# Recognition of a Bacteroidales disulfide protein by an antibody Fv

The starting design is an antibody Fv of 233 residues, set against a surface of helix, strand and loop on putative redox-active disulfide protein 2 from Bacteroidales. All structures and changes in binding described here come from computation, not experiment.

Target: MNIMVIGAGCSACSLLYNNTVMAAQELGIDTEIVFEHDISKGLAYEVLQLPALIINDKVAAYGKDLSVDKVKKILEEYV

Starting design: VH: QVQLVESGGGLVQPGGSLRLSCAASGFTFSSSHMSWVRQAPGKGLEWVSAIDYIKGRTYYADSVKGRFTISRDNSKNTLYLQMNSLRAEDTAVYYCARLSTLSKNSIELDVWGQGTLVTVSS VL: QSALTQPASVSGSPGQSITISCTGTSSDVGGYTGVSWYQQHPGKAPKLMIYGDSNRPSGVSNRFSGSKSGNTASLTISGLQAGDEADYYCSSFDFSEARMVFGTGTKVEIK

Predicted complex (target, then binder):
């Protein structure tokens, strides 16, 4: 399992990254969470909005308002 | 040949509703983001809405949010715009367009239909 | 977000060059996604002429070129021809707010 958050230094981007780190810790997932700041990577995945959560090289979710609990439910589908 | 054909335009009273359709052919519709753009008579282009192909997330201009709903049916290669609570300022030619990411740093409308006229008048 | 600012009209003589400006903000024109340009003849749908600031789609003449500096993008049409008389719109995508914005439009006239 590889996990990446794509986003610039905006508050929503950092929040998704931090929430993903917290969600992975709560699930006992020991994979390092990559915080990718190159916004052009979002366009490579063809998303229309950042931030984006990428799991195993596929878009798992994107946009604002992804709480720790929402990210946990997403991560549970991959464990 | 890549083609988009709009239909469903017409005359409607203020407060009324219309549903626009856009039939797509010549490309993989299910792997394409789609958009609606309108142009009031004698005016410029105004972006209305978009729908992505990845998670089906929808996006709206503030002027139509809460009144218009974009949707797609990949099995029919068709894009829709449900327009409710229509106002005189919604009078325009409505274009269906494919929203593409042709380069690493671009989002653009590379394929357009010929448009369908919506007139909102008493 | 307001429309991107373009001049209402630009004119030139046959064979000459003209430039159309498109001014926005750091969140759109000056942002990460490149500016696109559309040509629209009367009664016709728009046609994509430039994407990603400076790229031409297949079938678009190399007389059309795009550039960007800061929050201002430019479309240059060289070797003006009668067929270039049309309205031209720039467009930018605000990736942080997931919205597209068009310019106010520029009428190109051949005199």
């Amino acid at each position: 399992m590889n996990i990446m958050v794509i986003g610039a230094g905006c508050s929503a981007c950092s929040l998704l990254y931090n929430n993903t780190v917290m969600a992975a810790q709560e699930l006992g997932i020991d994979t390092e969470i990559v915080f990718e700041h190159d916004i052009s990577k979002g366009l490579a995945y063809e998303v229309l909005q950042l931030p984006a959560l990428i799991i195993n090289d596929k878009v798992a979710a994107y946009g604002k308002d992804l709480s720790v609990d929402k990210v946990k439910k997403i991560l549970e589908e991959y464990v | 040949q890549v083609q988009l054909v709009e239909s469903g335009g017409g005359l409607v009273q203020p407060g009324g509703s219309l549903r626009l359709s856009c039939a797509a052919s010549g490309f993989t519709f299910s792997s394409s983001h789609m958009s609606w753009v309108r142009q009031a008579p004698g005016k410029g282009l105004e972006w209305v809405s978009a729908i992505d192909y990845i998670k089906g997330r929808t996006y709206y201009a503030d002027s139509v949010k809460g009144r218009f709903t974009i949707s797609r049916d990949n099995s029919k290669n068709t894009l829709y715009l449900q327009m409710n609570s229509l106002r005189a300022e919604d009078t325009a030619v409505y274009y269906c367009a494919r929203l593409s990411t042709l380069s690493k740093n671009s989002i653009e409308l590379d394929v357009w239909g010929q448009g369908t006229l919506v007139t909102v008048s008493s | 977000q307001s429309a991107l600012t373009q001049p209402a009209s630009v004119s030139g003589s046959p064979g000459q060059s003209i430039t159309i400006s498109c001014t926005g903000t750091s969140s759109d024109v000056g942002g990460y996604t490149g500016v696109s340009w559309y040509q629209q003849h009367p009664g016709k749908a728009p046609k994509l002429m430039i994407y990603g600031d400076s790229n031409r789609p297949s079938g678009v003449s190399n007389r059309f070129s795009g550039s960007k500096s800061g929050n201002t993008a430019s479309l240059t049409i060289s070797g003006l021809q009668a067929g270039d008389e049309a309205d031209y719109y720039c467009s930018s995508f605000d990736f942080s707010e997931a919205r597209m914005v068009f310019g106010t439009g520029t009428k190109v006239e051949i005199k």

Residues are numbered sequentially along each chain, not by an antibody scheme. Target Leu48 lies among heavy-chain His33, Asp52, Tyr59 and Ile107 and light-chain Phe93 and Phe95. On one side, the heavy chain hydrogen-bonds to target Glu46 and Tyr62. On the other, the light chain covers target Ile39, Gln49 and Leu50, and its Glu97 forms a salt bridge with target Lys64. Each variant is compared with the parent sequence, the best design so far.

## 1. Light-chain phenylalanine 93 to serine

There is reason to expect that this edit makes binding much weaker. In CDR-L3, Phe93 rests against target Leu48; with serine, the Fv cannot be placed reliably. A small polar side chain probably leaves the leucine poorly covered. The edit is dropped.

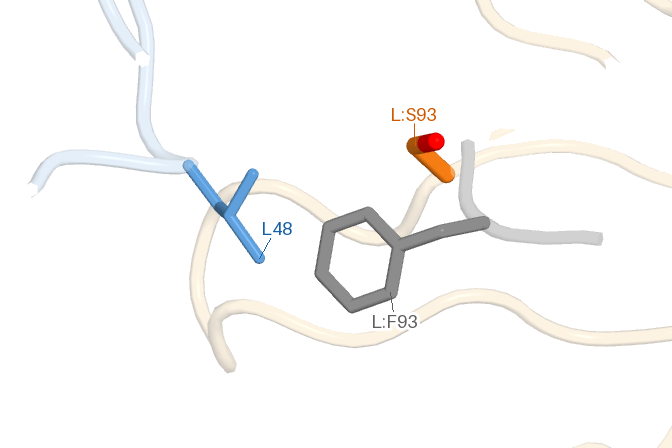
Light-chain phenylalanine 93 to serine beside target Leu48, with the old side chain gray, the new one orange and the target blue. Dashes in these pictures mark polar contacts in a single prediction; a bond that most other predictions lack is treated as absent in the text.

## 2. Light-chain tyrosine 32 to arginine

For this variant, predicted affinity declines sharply. Tyr32 of CDR-L1 lies against target Ile39, and no dependable binding mode emerges with arginine. A charged group is plausibly a poor substitute for a ring beside this aliphatic side chain. Tyrosine stays.

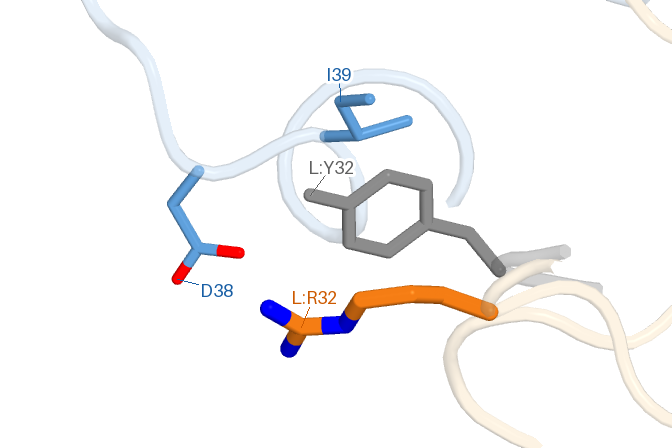
Light-chain tyrosine 32 to arginine, overlaid on the parent's pose near target Asp38 and Ile39.

## 3. Heavy-chain lysine 104 to tyrosine and isoleucine 107 to glutamate

The model suggests that these CDR-H3 edits leave affinity far lower than before. In the parent sequence, Lys104 only grazes target Ser40 and Leu43, while Ile107 sits against target Leu43 and Leu48. The variant has no well-defined placement. Burying a carboxylate between leucines is the likelier cost, although the edits are not separated. Neither is kept.

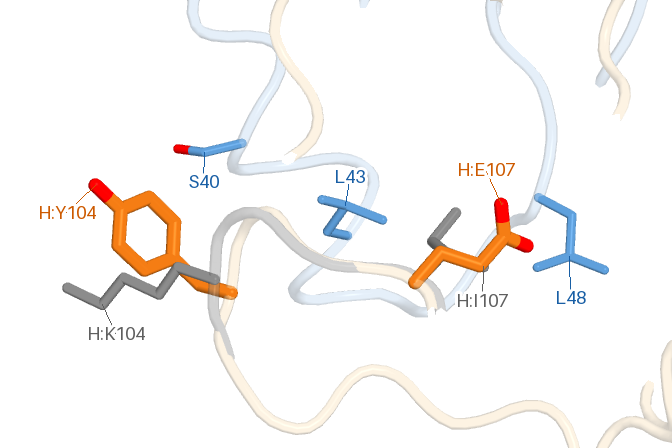
Heavy-chain lysine 104 to tyrosine and isoleucine 107 to glutamate, overlaid on the parent's pose with target Ser40, Leu43 and Leu48.

## 4. Heavy-chain asparagine 105 to phenylalanine and light-chain serine 96 to glycine

Applied to this binder, the pair is predicted to be roughly neutral for binding. Heavy-chain residue 105 skims target Leu43 with either side chain. Light-chain Gly96 replaces serine's glancing contacts with a backbone hydrogen bond to target Gln49, and light-chain Tyr32 gains contact with target Ser40 and Leu43. These additions bring no clear benefit, for reasons the contacts do not reveal, and the parent sequence stands.

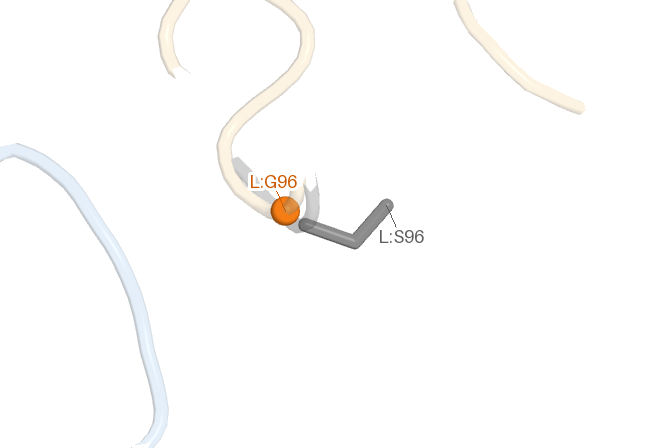
Light-chain serine 96 to glycine, with no target residue near enough to draw.

## 5. Heavy-chain histidine 33 to serine

This variant's computed binding is on par with that of the parent sequence. His33 of CDR-H1 hydrogen-bonds to the backbone of target Glu46 and leans on target Leu48, whereas Ser33 merely brushes target Leu43. The Fv also sits differently, so the result does not show that histidine is dispensable in the original arrangement. The edit is not retained.

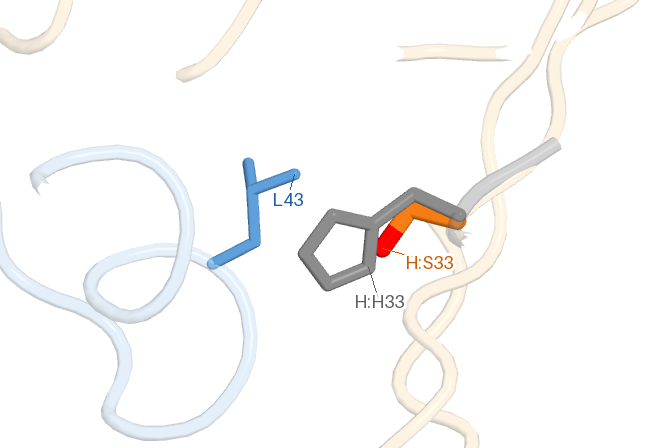
Heavy-chain histidine 33 to serine near target Leu43, with the parent overlaid on the variant's pose.

## 6. Light-chain glycine 31 to aspartate

This edit is expected to make binding weaker. Gly31 of CDR-L1 has no persistent contact with the target, and the variant's placement is uncertain, so contacts do not explain the loss. The loop may need glycine's flexibility or tolerate the charge poorly. Glycine remains.

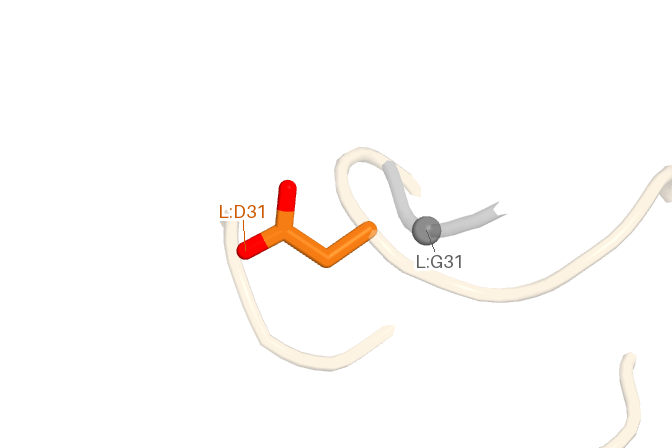
Light-chain glycine 31 to aspartate, overlaid on the parent's pose, with no target residue in drawing range.

## 7. Heavy-chain arginine 57 to lysine

For the lysine variant, predicted affinity improves greatly. Arg57 of CDR-H2 lies against target Tyr62 and hydrogen-bonds to its backbone. Lysine preserves these interactions and adds a hydrogen bond to target Gln49, while the backbone of heavy-chain Lys55 now bonds to target Tyr62. Since the charge is unchanged, the slimmer amine probably fits this polar site better than a broad guanidinium group. The variant becomes the parent sequence.

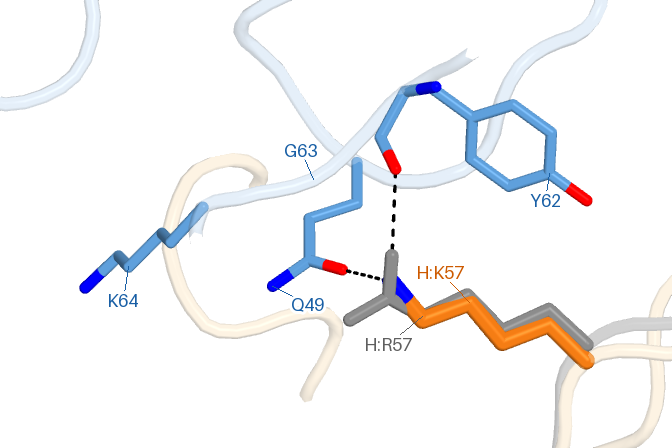
Heavy-chain arginine 57 to lysine among target Gln49, Tyr62, Gly63 and Lys64.

## 8. Light-chain phenylalanine 95 to alanine

The model suggests that this edit leaves affinity lower than before. Phe95 of CDR-L3 spreads over target Ile39, Gly42, Leu43 and the stretch from Val47 to Leu50. Alanine keeps the main-chain hydrogen bond with target Leu50 but gives up the packing, and light-chain Ser96 loses the backbone bond it makes to target Gln49 in the parent. Backbone pairing apparently cannot replace nonpolar coverage. The edit is discarded.

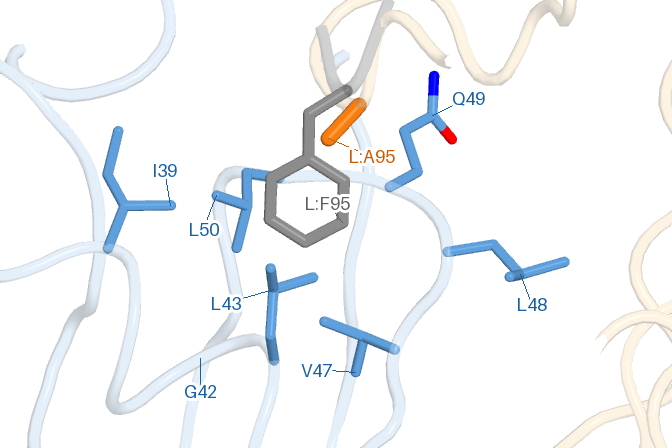
Light-chain phenylalanine 95 to alanine, facing target Ile39, Leu43, Leu48 and Leu50.

## 9. Heavy-chain asparagine 105 to serine

Applied to this binder, the edit is predicted to be about neutral. Both side chains make only marginal contact with target Leu43, which suggests a peripheral position. The backbone bond from light-chain Ser96 to target Gln49 disappears without evident cost. The parent sequence is unchanged.

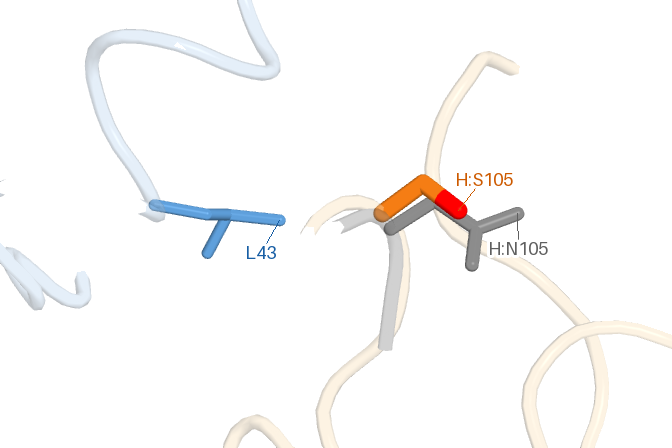
Heavy-chain asparagine 105 to serine beside target Leu43.

## 10. Heavy-chain aspartate 52 to valine

The valine variant's modelled binding is far weaker than that of the parent sequence. Asp52 of CDR-H2 touches target Leu48 and Tyr62 and hydrogen-bonds to the tyrosine. Valine's side chain cannot make that bond, which may be why no reliable complex is found. Aspartate is retained.

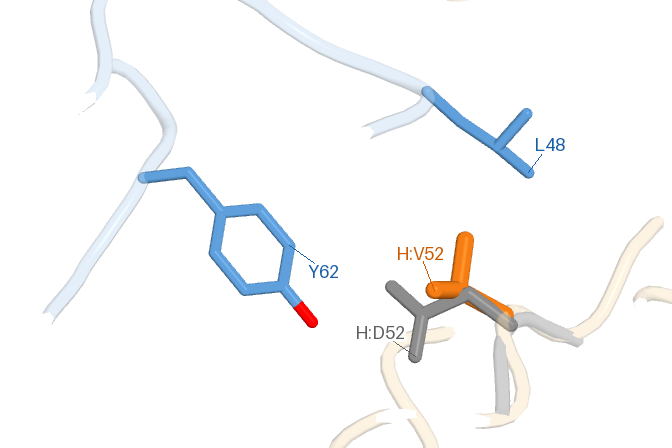
Heavy-chain aspartate 52 to valine, overlaid on the parent's pose with target Leu48 and Tyr62.

## 11. Light-chain serine 96 to tyrosine

There is reason to expect that this edit makes binding stronger. Ser96 of CDR-L3 contributes a backbone hydrogen bond to target Gln49. Tyrosine keeps it, lays its ring against target Cys10, Cys13 and Leu50, and hydrogen-bonds to the backbone of target Ala8. A long nonpolar body with a polar tip seems well matched to this patch, even though heavy-chain Tyr59 loses contact with target Leu48. The edit is carried forward.

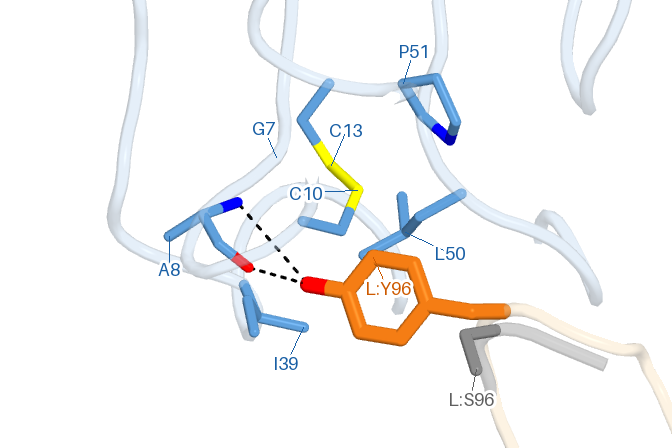
Light-chain serine 96 to tyrosine near target Ala8, Cys10, Cys13 and Leu50.

## 12. Heavy-chain lysine 55 to isoleucine and light-chain tyrosine 32 to lysine

For this double variant, computed affinity declines steeply. Heavy-chain Ile55 still meets target Tyr62 but lacks the backbone hydrogen bond to it. Heavy-chain Asp52 and Ile54 also stop packing against that tyrosine, and Ile54 leaves target Val47. Light-chain Lys32 still touches target Ile39, and light-chain Tyr96 gains a backbone bond to target Lys64. A loosened CDR-H2, a charge beside the target isoleucine, or both could be responsible. Neither edit is kept.

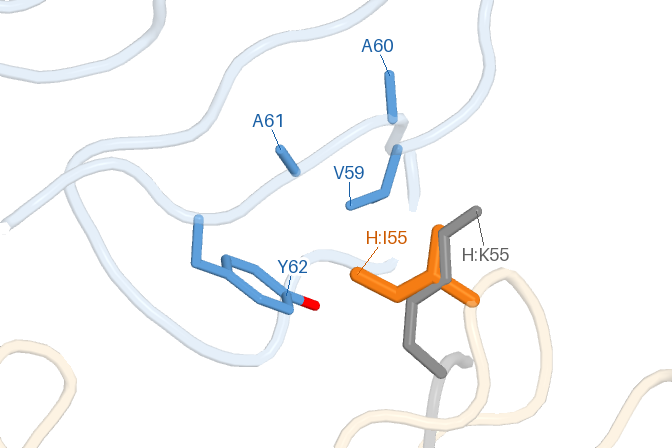
Heavy-chain lysine 55 to isoleucine alongside target Val59, Ala60, Ala61 and Tyr62.

## 13. Heavy-chain aspartate 52 to glutamine

The model suggests that glutamine leaves affinity far lower than before. Aspartate fits against target Leu48 and Tyr62, whereas this variant cannot be positioned with confidence. Glutamine can form hydrogen bonds yet fares much as valine does, so the site probably requires aspartate's short reach, its charge, or both. The edit is dropped.

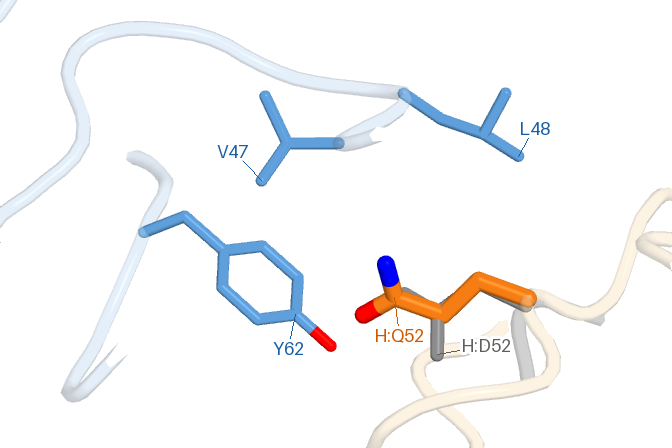
Heavy-chain aspartate 52 to glutamine, overlaid on the parent's pose with target Val47, Leu48 and Tyr62.

## 14. Light-chain tyrosine 32 to phenylalanine and phenylalanine 95 to leucine

Applied together, these edits are predicted to be beneficial for binding. Phe32 extends its coverage from target Ile39 to Ser40 and Leu43. Leu95 spans less surface than phenylalanine but, unlike alanine, still rests on target Leu43, Leu48 and Leu50, and its main-chain bond to Leu50 persists. Heavy-chain Tyr59 regains target Leu48. The new side chains may share the hydrophobic surface more comfortably, though neither can be credited alone. Both enter the parent sequence.

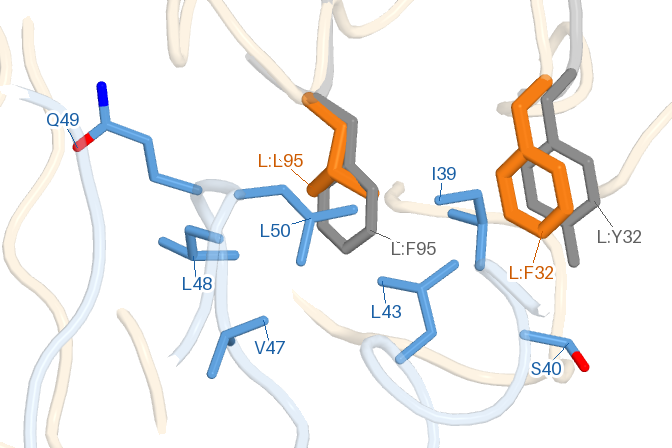
Light-chain tyrosine 32 to phenylalanine and phenylalanine 95 to leucine, with target Ile39, Ser40, Leu43, Leu48 and Leu50.

## 15. Heavy-chain lysine 57 to leucine and light-chain tyrosine 96 to arginine

Here the predicted binding is weaker than that of the parent sequence. Heavy-chain Leu57 stays against target Tyr62 but forfeits the hydrogen bonds to it and to target Gln49. Light-chain Arg96 retains only the backbone bond to Gln49. Heavy-chain Lys55 trades target Tyr62 for the backbone of target Ala60, and heavy-chain Tyr59 bonds to Gln49, apparently without making up the difference. Either edit could account for the decline, and both are set aside.

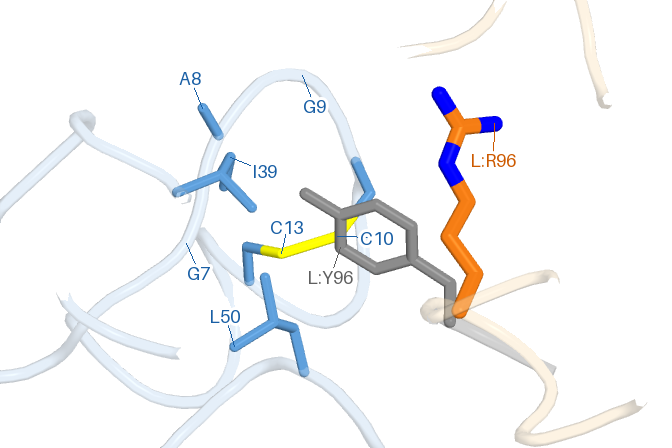
Light-chain tyrosine 96 to arginine near target Ala8, Cys10, Cys13 and Leu50.

## 16. Heavy-chain histidine 33 to phenylalanine and serine 106 to isoleucine

There is reason to expect that these edits make binding much weaker. Phe33 keeps contact with target Leu48 but cannot hydrogen-bond to the backbone of target Glu46. Ile106 loses serine's faint contact with target Leu43, against which heavy-chain Asn105 now settles. Packing also lapses between heavy-chain Asp52 and target Leu48 and Tyr62, and between heavy-chain Ile54 and target Val47. Because serine at position 33 is tolerated, albeit in another pose, the bulkier ring may matter more than the missing bond, but Ile106 could also contribute. The parent sequence stands.

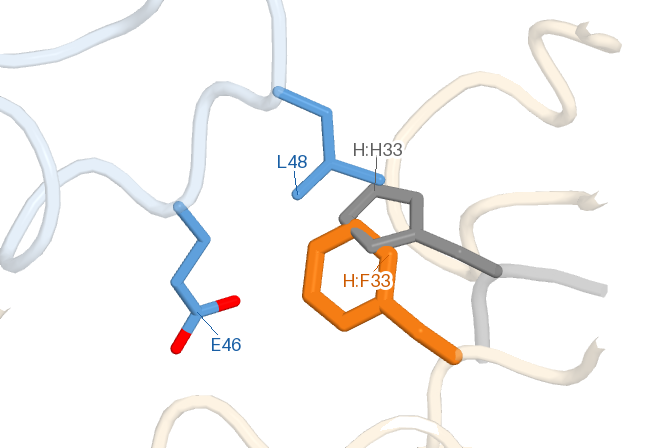
Heavy-chain histidine 33 to phenylalanine beside target Glu46 and Leu48.

## 17. Heavy-chain lysine 104 to threonine

For the threonine variant, predicted affinity holds about steady. Either side chain rests against target Ser40, so lysine's length and charge seem to matter little at this point in CDR-H3. The edit is not adopted.

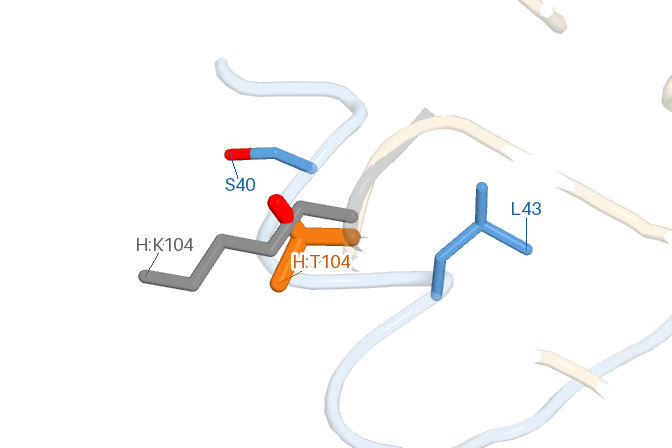
Heavy-chain lysine 104 to threonine near target Ser40 and Leu43.

## The resulting design and the target's preferences

The best design is variant 14, which is predicted to bind far more strongly than the starting design and has a confidently modelled interface. It carries heavy-chain arginine 57 to lysine, together with light-chain tyrosine 32 to phenylalanine, phenylalanine 95 to leucine and serine 96 to tyrosine.

Final design: VH: QVQLVESGGGLVQPGGSLRLSCAASGFTFSSSHMSWVRQAPGKGLEWVSAIDYIKGKTYYADSVKGRFTISRDNSKNTLYLQMNSLRAEDTAVYYCARLSTLSKNSIELDVWGQGTLVTVSS VL: QSALTQPASVSGSPGQSITISCTGTSSDVGGFTGVSWYQQHPGKAPKLMIYGDSNRPSGVSNRFSGSKSGNTASLTISGLQAGDEADYYCSSFDLYEARMVFGTGTKVEIK

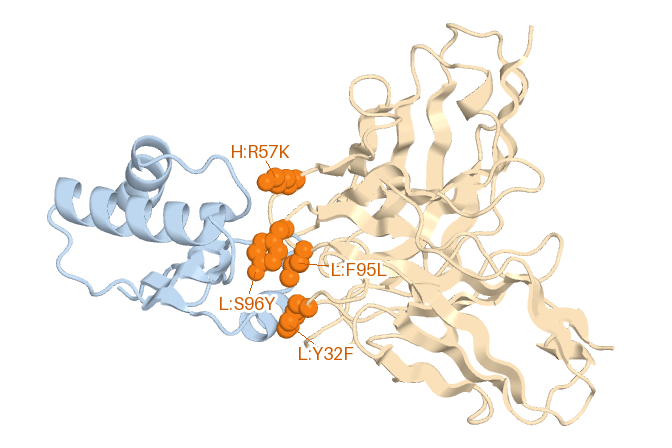
The whole final complex, with the target pale blue, the binder pale orange and the side chains that differ from the start as orange spheres.

The predictions favor a hydrophobic cover over target Ile39, Leu43, Leu48 and Leu50. Light-chain Phe93 and heavy-chain Ile107 supply part of it, and the light-chain pairing of Phe32 with Leu95 extends it. Tyrosine at light-chain 96 carries the interface onto target Cys10 and Cys13 and the backbone of Ala8.

Around this core, they favor closely fitted polar groups on the heavy chain: aspartate at 52 for target Tyr62, and lysine at 57 to bridge target Gln49 and Tyr62. Heavy-chain His33 and Lys55 appear worth keeping, although the evidence comes from paired edits. Heavy-chain positions 104 and 105 allow some variation.

The predictions argue against shrinking light-chain 93 or 95 to a very small residue, replacing heavy-chain Asp52, and placing charge at light-chain 31 or 32 or, less certainly, heavy-chain 107. The favored binder keeps the target's leucines covered with nonpolar side chains and meets the neighboring polar groups with partners of suitable length and shape.